Target, a TetR/AcrR family transcriptional regulator from Actinomycetes: MAANPANQTLDESAEAEVSKGGRPRDPALDEVIIKATRRRLVLDGYSKMTLGDIAADAGVTRPTLYRRWPGKFELVVDALDYGFREQRNTYPNLNLDELPPLEAFTEAVRRLDPTYFNPDAMVLMGNFMGETIRTPGLMAILSEHAVEPRVNLLERTLANLQDRGAVKQGIDKSTIASMCFGSYFAAFLRADTDRAGLAEKVVQAIWPAIAVDPG

Starting design, a 92-residue minibinder: GLSDAQIIAIANRAADGLDEGPDVDDPDEHMLAALRWAIRQTRRAGSPVDLDKIYDVFAKRLKEKGDEKMLPKLRELAEKAYAEVLADDDDN

Co-folded model of the target and the binder:
């Protein structure tokens, strides 16, 4: 991870020896292949990218790739899972359930940002949307592996804030979470010149309507 | 937890990938990759692995294709894939 300060900038001297036959294996190699896949999803989109190009970009052979993934679709699912998992690893080490309510809500809204970790994530998601008729099932895997994990965090945070008496009962948590998530897409589509502080602006607009004591 | 329909969908998704990887050098290893992927998706979702259900999906697809080399091996490959996924998880 060249751009992220998060952590483990490990020594990547993995190309020394060909691994033993029949043993699937180098988690660092899986990561290299996944990163190459994510780059191609941004540059080419799903339909145009090929496993041959991904193998070449990653410095592996096609047989090595096919021993790990049966096809392009399965590799893409794992690449989506990787993206969210890596974003989650960059979050502050905070228990949102124990933060003051406004701070918990604000942090949950920040974590909805698809570009929190990877600035190209919005283009990646846009390429999925543009191909949905051409490749059935792409939106379902985008939803399941990239969208719902983010949205569910905010919904759980809202439920916890209701349990703590900080957020009104009877609110539509799903709609509120969708509005917060959608704000990042709207900012991107509007040429995103003022994206700094977007989470805080969204919170300022929404919190007074849902808080028991807005404050 | 996954429903039966969700497990079947995962298995069908993995089996579809085999059609997208023509000209593989080692069809047994390619089949193992698909089986391992389906097993890992089940485990990542927090569900117990239902190897018989995964096997049934792959067997149905192979019968539809008339694949004489792969169908007789499928049970052995499924068991091997399961053992490999469990061993990989222990290495975490």
């Amino acid at each position: 991870m060249a751009a992220n300060p998060a952590n483990q900038t490990l020594d990547e001297s993995a190309e020394a020896e060909v691994s033993k036959g029949g043993r699937p294996r180098d988690p660092a190699l899986d990561e290299v292949i996944i990163k190459a896949t994510r780059r191609r999803l941004v540059l080419d989109g799903y339909s145009k990218m090929t496993l041959g190009d991904i193998a070449a970009d990653a410095g592996v052979t096609r047989p090595t790739l096919y021993r790990r993934w049966p096809g392009k679709f399965e590799l893409v699912v794992d690449a989506l899972d990787y993206g969210f998992r890596e974003q989650r690893n960059t979050y502050p080490n905070l228990n949102l359930d124990e933060l003051p309510p406004l701070e918990a809500f604000t942090e949950a809204v920040r974590r909805l940002d698809p570009t929190y970790f990877n600035p190209d994530a919005m283009v990646l998601m846009g390429n999925f949307m543009g191909e949905t008729i051409r490749t059935p099932g792409l939106m379902a895997i985008l939803s399941e592996h990239a969208v719902e994990p983010r949205v569910n965090l905010l919904e759980r945070t809202l439920a916890n804030l209701q349990d703590r008496g900080a957020v009104k009962q009877g609110i539509d948590k799903s709609t509120i979470a969708s509005m917060c998530f959608g704000s990042y897409f709207a900012a991107f589509l509007r040429a995103d010149t003022d994206r700094a502080g977007l989470a805080e602006k969204v919170v300022q607009a929404i919190w007074p309507a849902i808080a028991v004591d807005p404050g | 937890g996954l429903s039966d329909a969700q497990i079947i969908a995962i298995a069908n998704r993995a089996a579809d990938g085999l059609d997208e990887g023509p000209d593989v050098d080692d069809p047994d290893e390619h089949m193992l990759a698909a089986l391992r992927w389906a097993i890992r998706q089940t485990r990542r979702a927090g569900s117990p692995v239902d190897l018989d259900k995964i096997y049934d999906v792959f067997a149905k697809r192979l019968k539809e294709k008339g694949d004489e080399k792969m169908l007789p091996k499928l049970r052995e490959l499924a068991e091997k894939a399961y053992a490999e996924v469990l061993a990989d998880d222990d290495d975490n």

The site centred on the target's W69–P70–G71 loop, flanked by Y66, R67 and R68 on one side and by F73, V77 and the acidic E74 and D78 on the other. The binder met it mainly through helix 2, helped by helix 1 and the connecting loop. All structures and outcomes here are a model's predictions and have not been verified by measurement.

Trial 1 combined A33->E and A34->Y in helix 2 and came out far behind the starting design in the prediction. A33 had nestled against target R67, R68 and W69, and A34 against P70. The variant could not be placed reliably, suggesting that at least one position lacked room for a larger side chain.

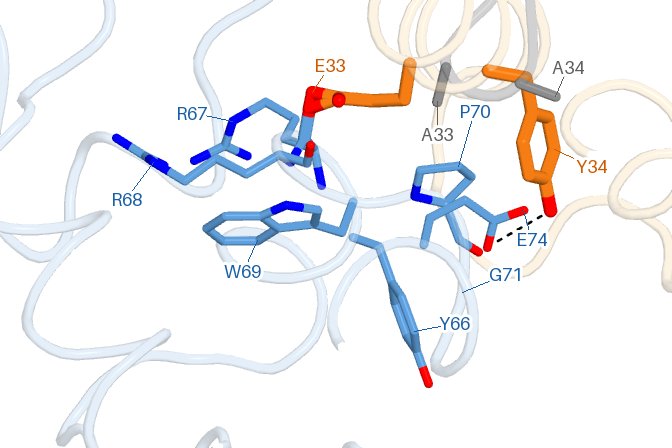
A33->E and A34->Y by target R67 to P70, with old side chains gray, new ones orange and target residues blue. Throughout, dashed lines are the polar contacts of just the one model drawn; the discussion ignores those that don't recur across predictions.

In trial 2, W37->Y in helix 2 was predicted to be strongly deleterious. Tryptophan had spanned target P70, E74 and V77 while hydrogen bonding to D78 and the E74 backbone. No dependable complex emerged with tyrosine, whose single ring probably could not supply the same packing and bonding geometry.

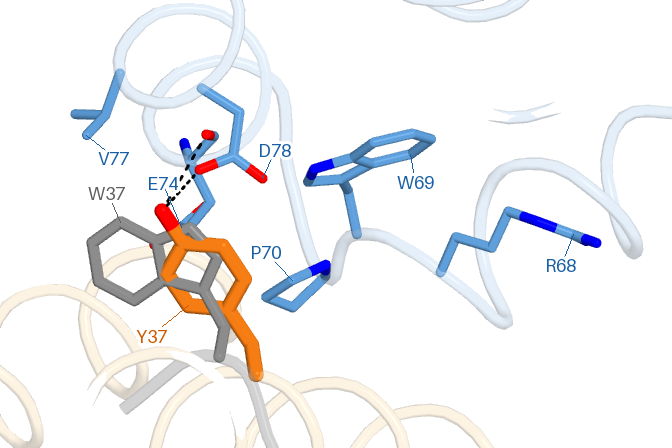
W37->Y with target P70, E74, V77 and D78.

Trial 3, R36->D in helix 2, came out behind in the prediction. Arginine had hydrogen bonded to the backbone of target R67, whereas aspartate left the binder's placement uncertain. A short carboxylate presumably could not stand in for a long hydrogen-bond donor.

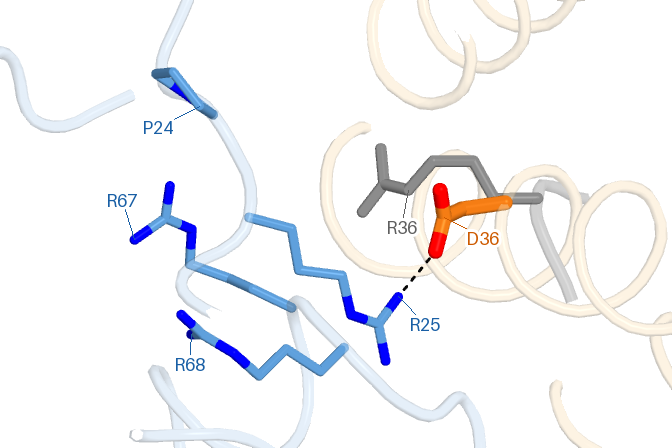
R36->D with target P24, R25, R67 and R68.

Trial 4 paired R36->Y with R40->E, a turn further along, and was predicted to be highly deleterious. The model settled on no clear arrangement. Losing R36's bond to target R67 may again have mattered, but the charge reversal at R40, which then had no stable partner, could also have contributed.

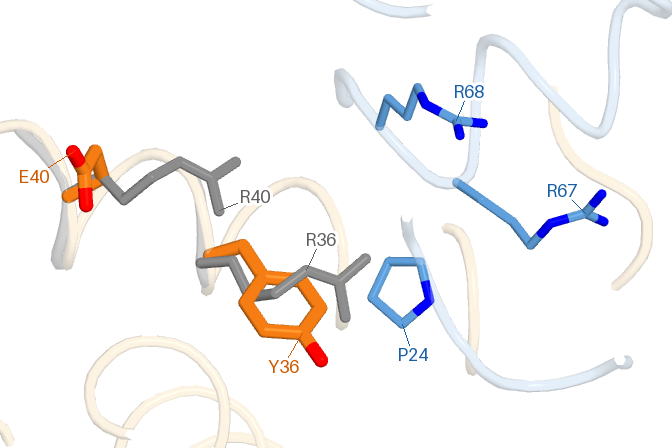
R36->Y and R40->E, overlaid on the earlier design's pose, with target P24, R67 and R68.

Trial 5 introduced P72->A in helix 4 and came out ahead in the prediction, giving a new working design. Neither residue held a contact with the target. Elsewhere, binder L18 came to rest on target P70, and binder G17 lost its backbone hydrogen bond to E74. Removing a proline may have steadied the helix, though the contacts do not establish a cause.

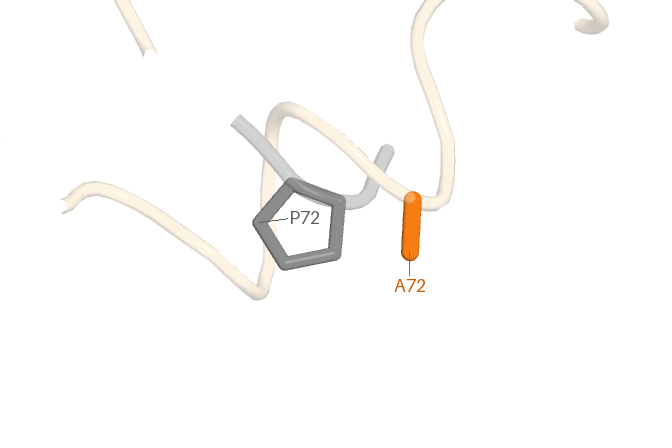
P72->A, with no target residue near enough to draw.

The helix 1 mutations R13->L and G17->Y put trial 6 far behind in the prediction. In the working design, R13 lay against target F73 and formed a salt bridge with E74, while G17 grazed P70, G71 and E74. The variant found no convincing fit, perhaps through lost charge, added bulk or both.

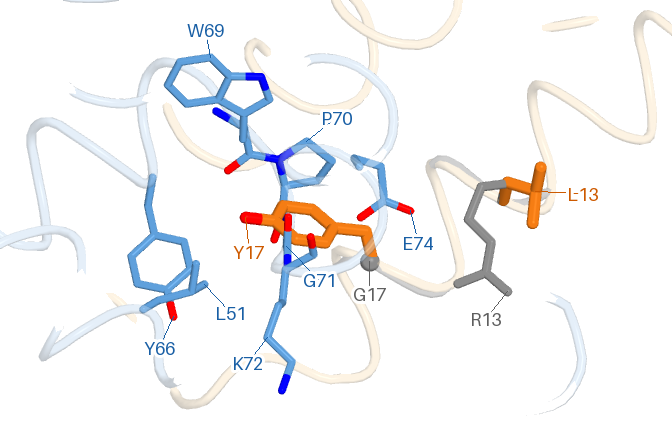
R13->L and G17->Y, overlaid on the earlier design's pose, with target P70, G71 and E74.

Trial 7, R13->Y with G17->R, was predicted to be strongly deleterious. Its docking was unreliable, so an arginine one turn away apparently did not make up for R13's salt bridge to target E74. It may also have crowded the target loop that glycine had skirted.

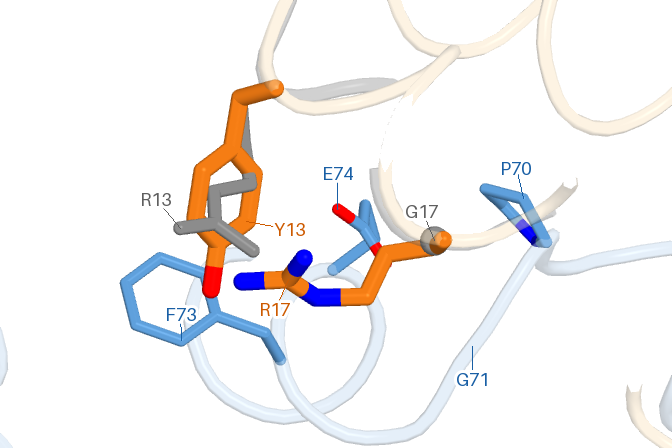
R13->Y and G17->R, overlaid on the earlier design's pose, with target P70, G71, F73 and E74.

In trial 8, T42->V in helix 2 was predicted to be neutral and was not kept. Neither of these similarly sized side chains engaged the target steadily. A new contact between binder D88 and target R25 brought no evident advantage.

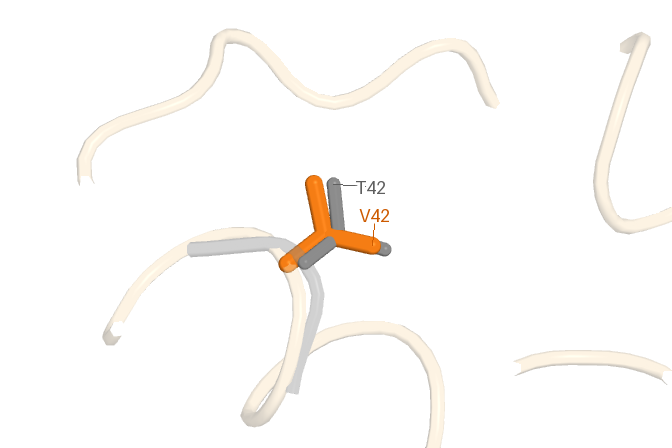
T42->V, with no target residue within drawing range.

G17->A together with H30->R in helix 2 left trial 9 behind in the prediction. Alanine gained packing against target P70, but binder L18 lost its own. R30 kept histidine's hydrogen bond to the P70 backbone without its packing on Y66 and P70, which suggests that the flat ring contributed more than a bond.

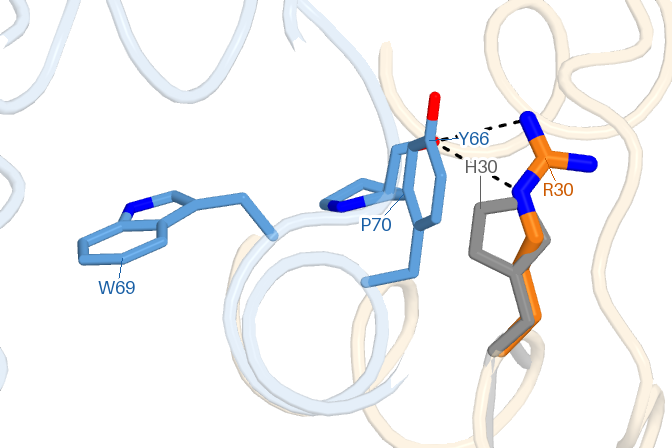
H30->R with target Y66, W69 and P70.

Trial 10 made R40->Y and R44->K in helix 2, a pair predicted to be deleterious. In the working design, R40 now formed a salt bridge with target D78, despite lying near the positive R25, and R44 paired with D81 rather than its original partner, D78. Lysine preserved the D81 bridge, while Y40 only brushed target R85. The lost D78 bridge was therefore the likelier cost.

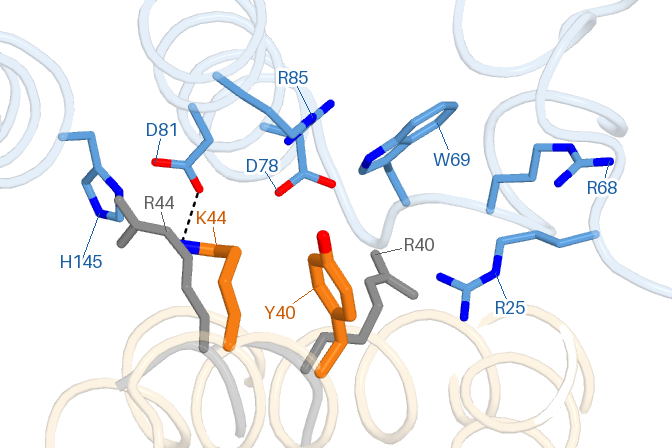
R40->Y and R44->K with target R25, D78, D81 and R85.

Trial 11 combined G21->N, in the loop after helix 1, with R44->Y. It was predicted to be beneficial, and both mutations were carried forward. Where glycine had made no lasting contact, N21 packed against target Y66 and hydrogen bonded to it and to the P70 backbone, while binder P22 left Y66. Y44 replaced the salt bridge to target D81 with packing. The asparagine's bonds plausibly drove the gain, but neither mutation was tested alone.

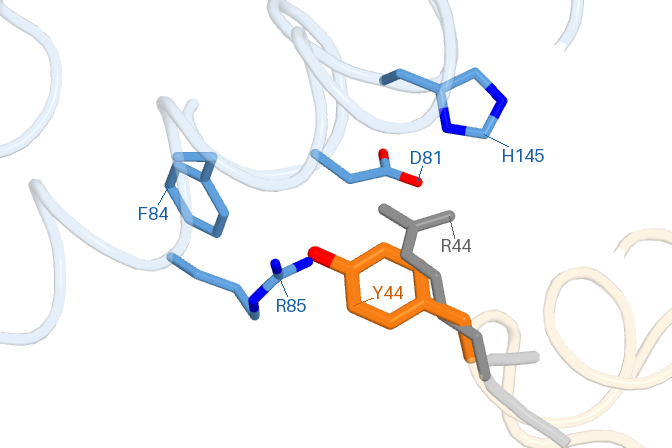
R44->Y with target D81, F84, R85 and H145.

With V24->I in the loop and A34->L in helix 2, trial 12 came out far behind in the prediction. V24 had leaned on target Y66 and A34 on P70, and the enlarged pair yielded no trustworthy complex. This fit the idea from trial 1 that space beside P70 was tight, although both trials included a second mutation.

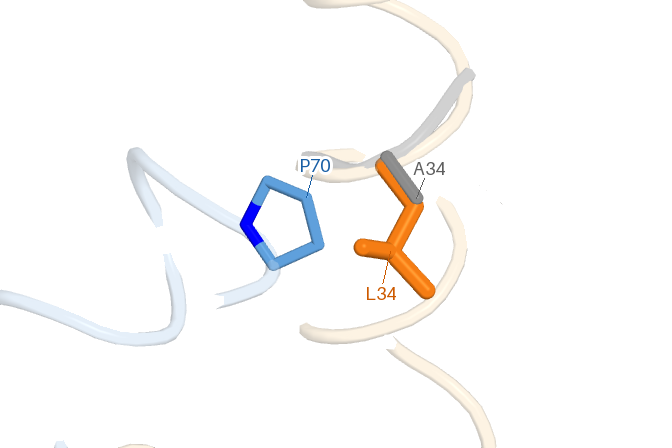
A34->L, overlaid on the earlier design's pose, with target P70.

Trial 13, A15->L in helix 1 with Y44->N, came out ahead in the prediction and became the working design. Position 15 had no steady target partner before or after, and N44 merely skimmed target D81, where tyrosine had packed. The contacts do not explain the gain, though leucine might have improved the binder's own packing.

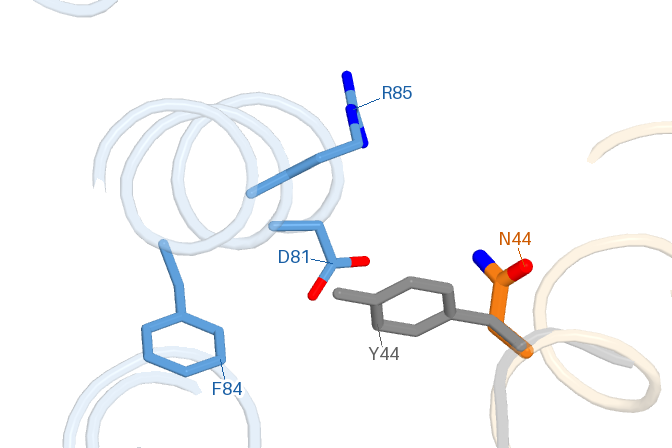
Y44->N with target D81, F84 and R85.

In trial 14, R13->M and V24->Y were predicted to be strongly deleterious together. Methionine stayed against target F73 but lost the packing and salt bridge with E74. Y24 kept target Y66 and added packing and a backbone hydrogen bond at P63, while binder R36 reached target P24. The added contacts did not rescue the variant, consistent with an important role for the E74 salt bridge.

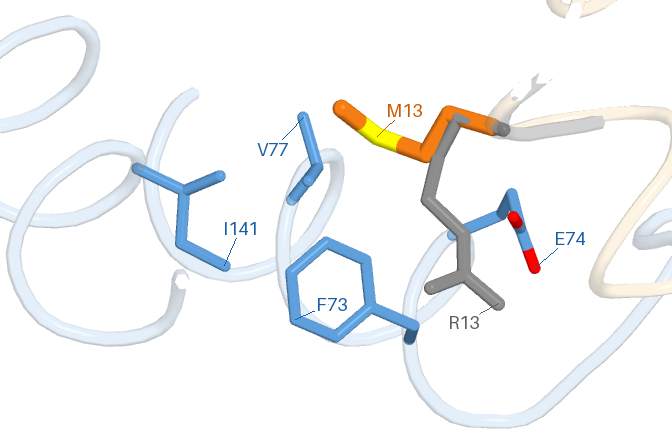
R13->M with target F73, E74, V77 and I141.

Trial 15 joined E29->D and H30->R in helix 2 and fell far behind in the prediction. D29 still lay against target R67. R30 retained Y66 and the bond to the P70 backbone but no longer packed on P70. Binder N21 gained contact with target G71 yet lost both its hydrogen bonds, so these mutations may have unsettled the neighbouring binder loop.

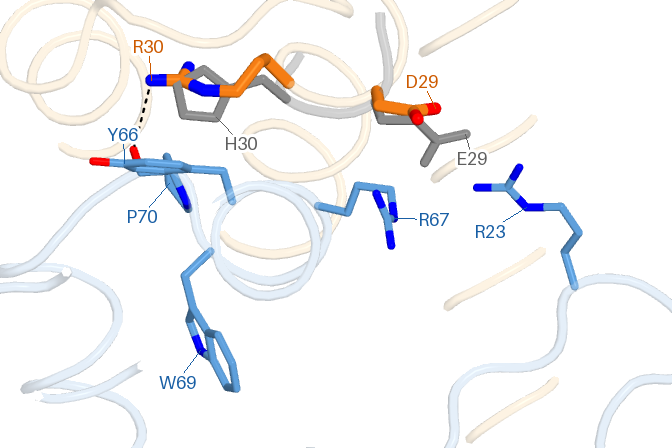
E29->D and H30->R with target Y66, R67 and P70.

The best design overall came from trial 13. It carried A15->L, G21->N, R44->N and P72->A, and came out far ahead of the start in the prediction, with a confidently modelled interface.

Final design: GLSDAQIIAIANRALDGLDENPDVDDPDEHMLAALRWAIRQTRNAGSPVDLDKIYDVFAKRLKEKGDEKMLAKLRELAEKAYAEVLADDDDN

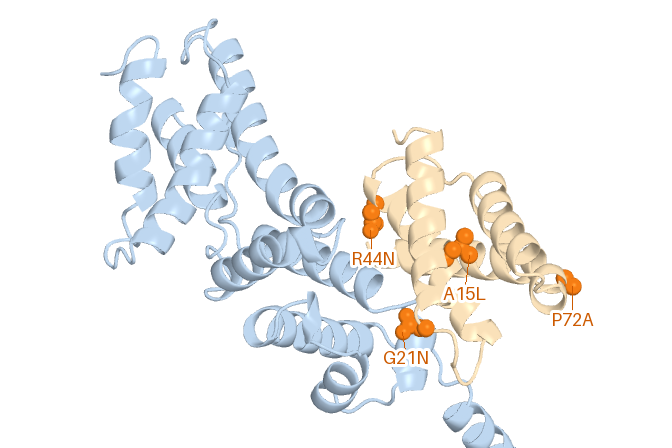
The final complex, with the target pale blue, the binder pale orange and side chains changed from the start as orange spheres.

Against this target, the predictions favored a close fit around Y66 and P70, with polar partners for E74 and D78. On the binder, that meant tryptophan at 37 to span P70 to D78, histidine at 30 to both pack and bond, and asparagine at 21 to bond with Y66 and the P70 backbone. L18, V24 and E29 added packing, and Q41 a hydrogen bond to target D78. Arginines were favored at 13 for target E74, at 36 for the R67 backbone and at 40 for D78, whereas position 44 did not need a salt bridge.

The predictions argued against replacing those three arginines, W37 or H30, and against adding bulk at binder positions 17, 24, 33 and 34. Of these cautions, only those for R36 and W37 rested on single mutations, and the rest were inferred from pairs.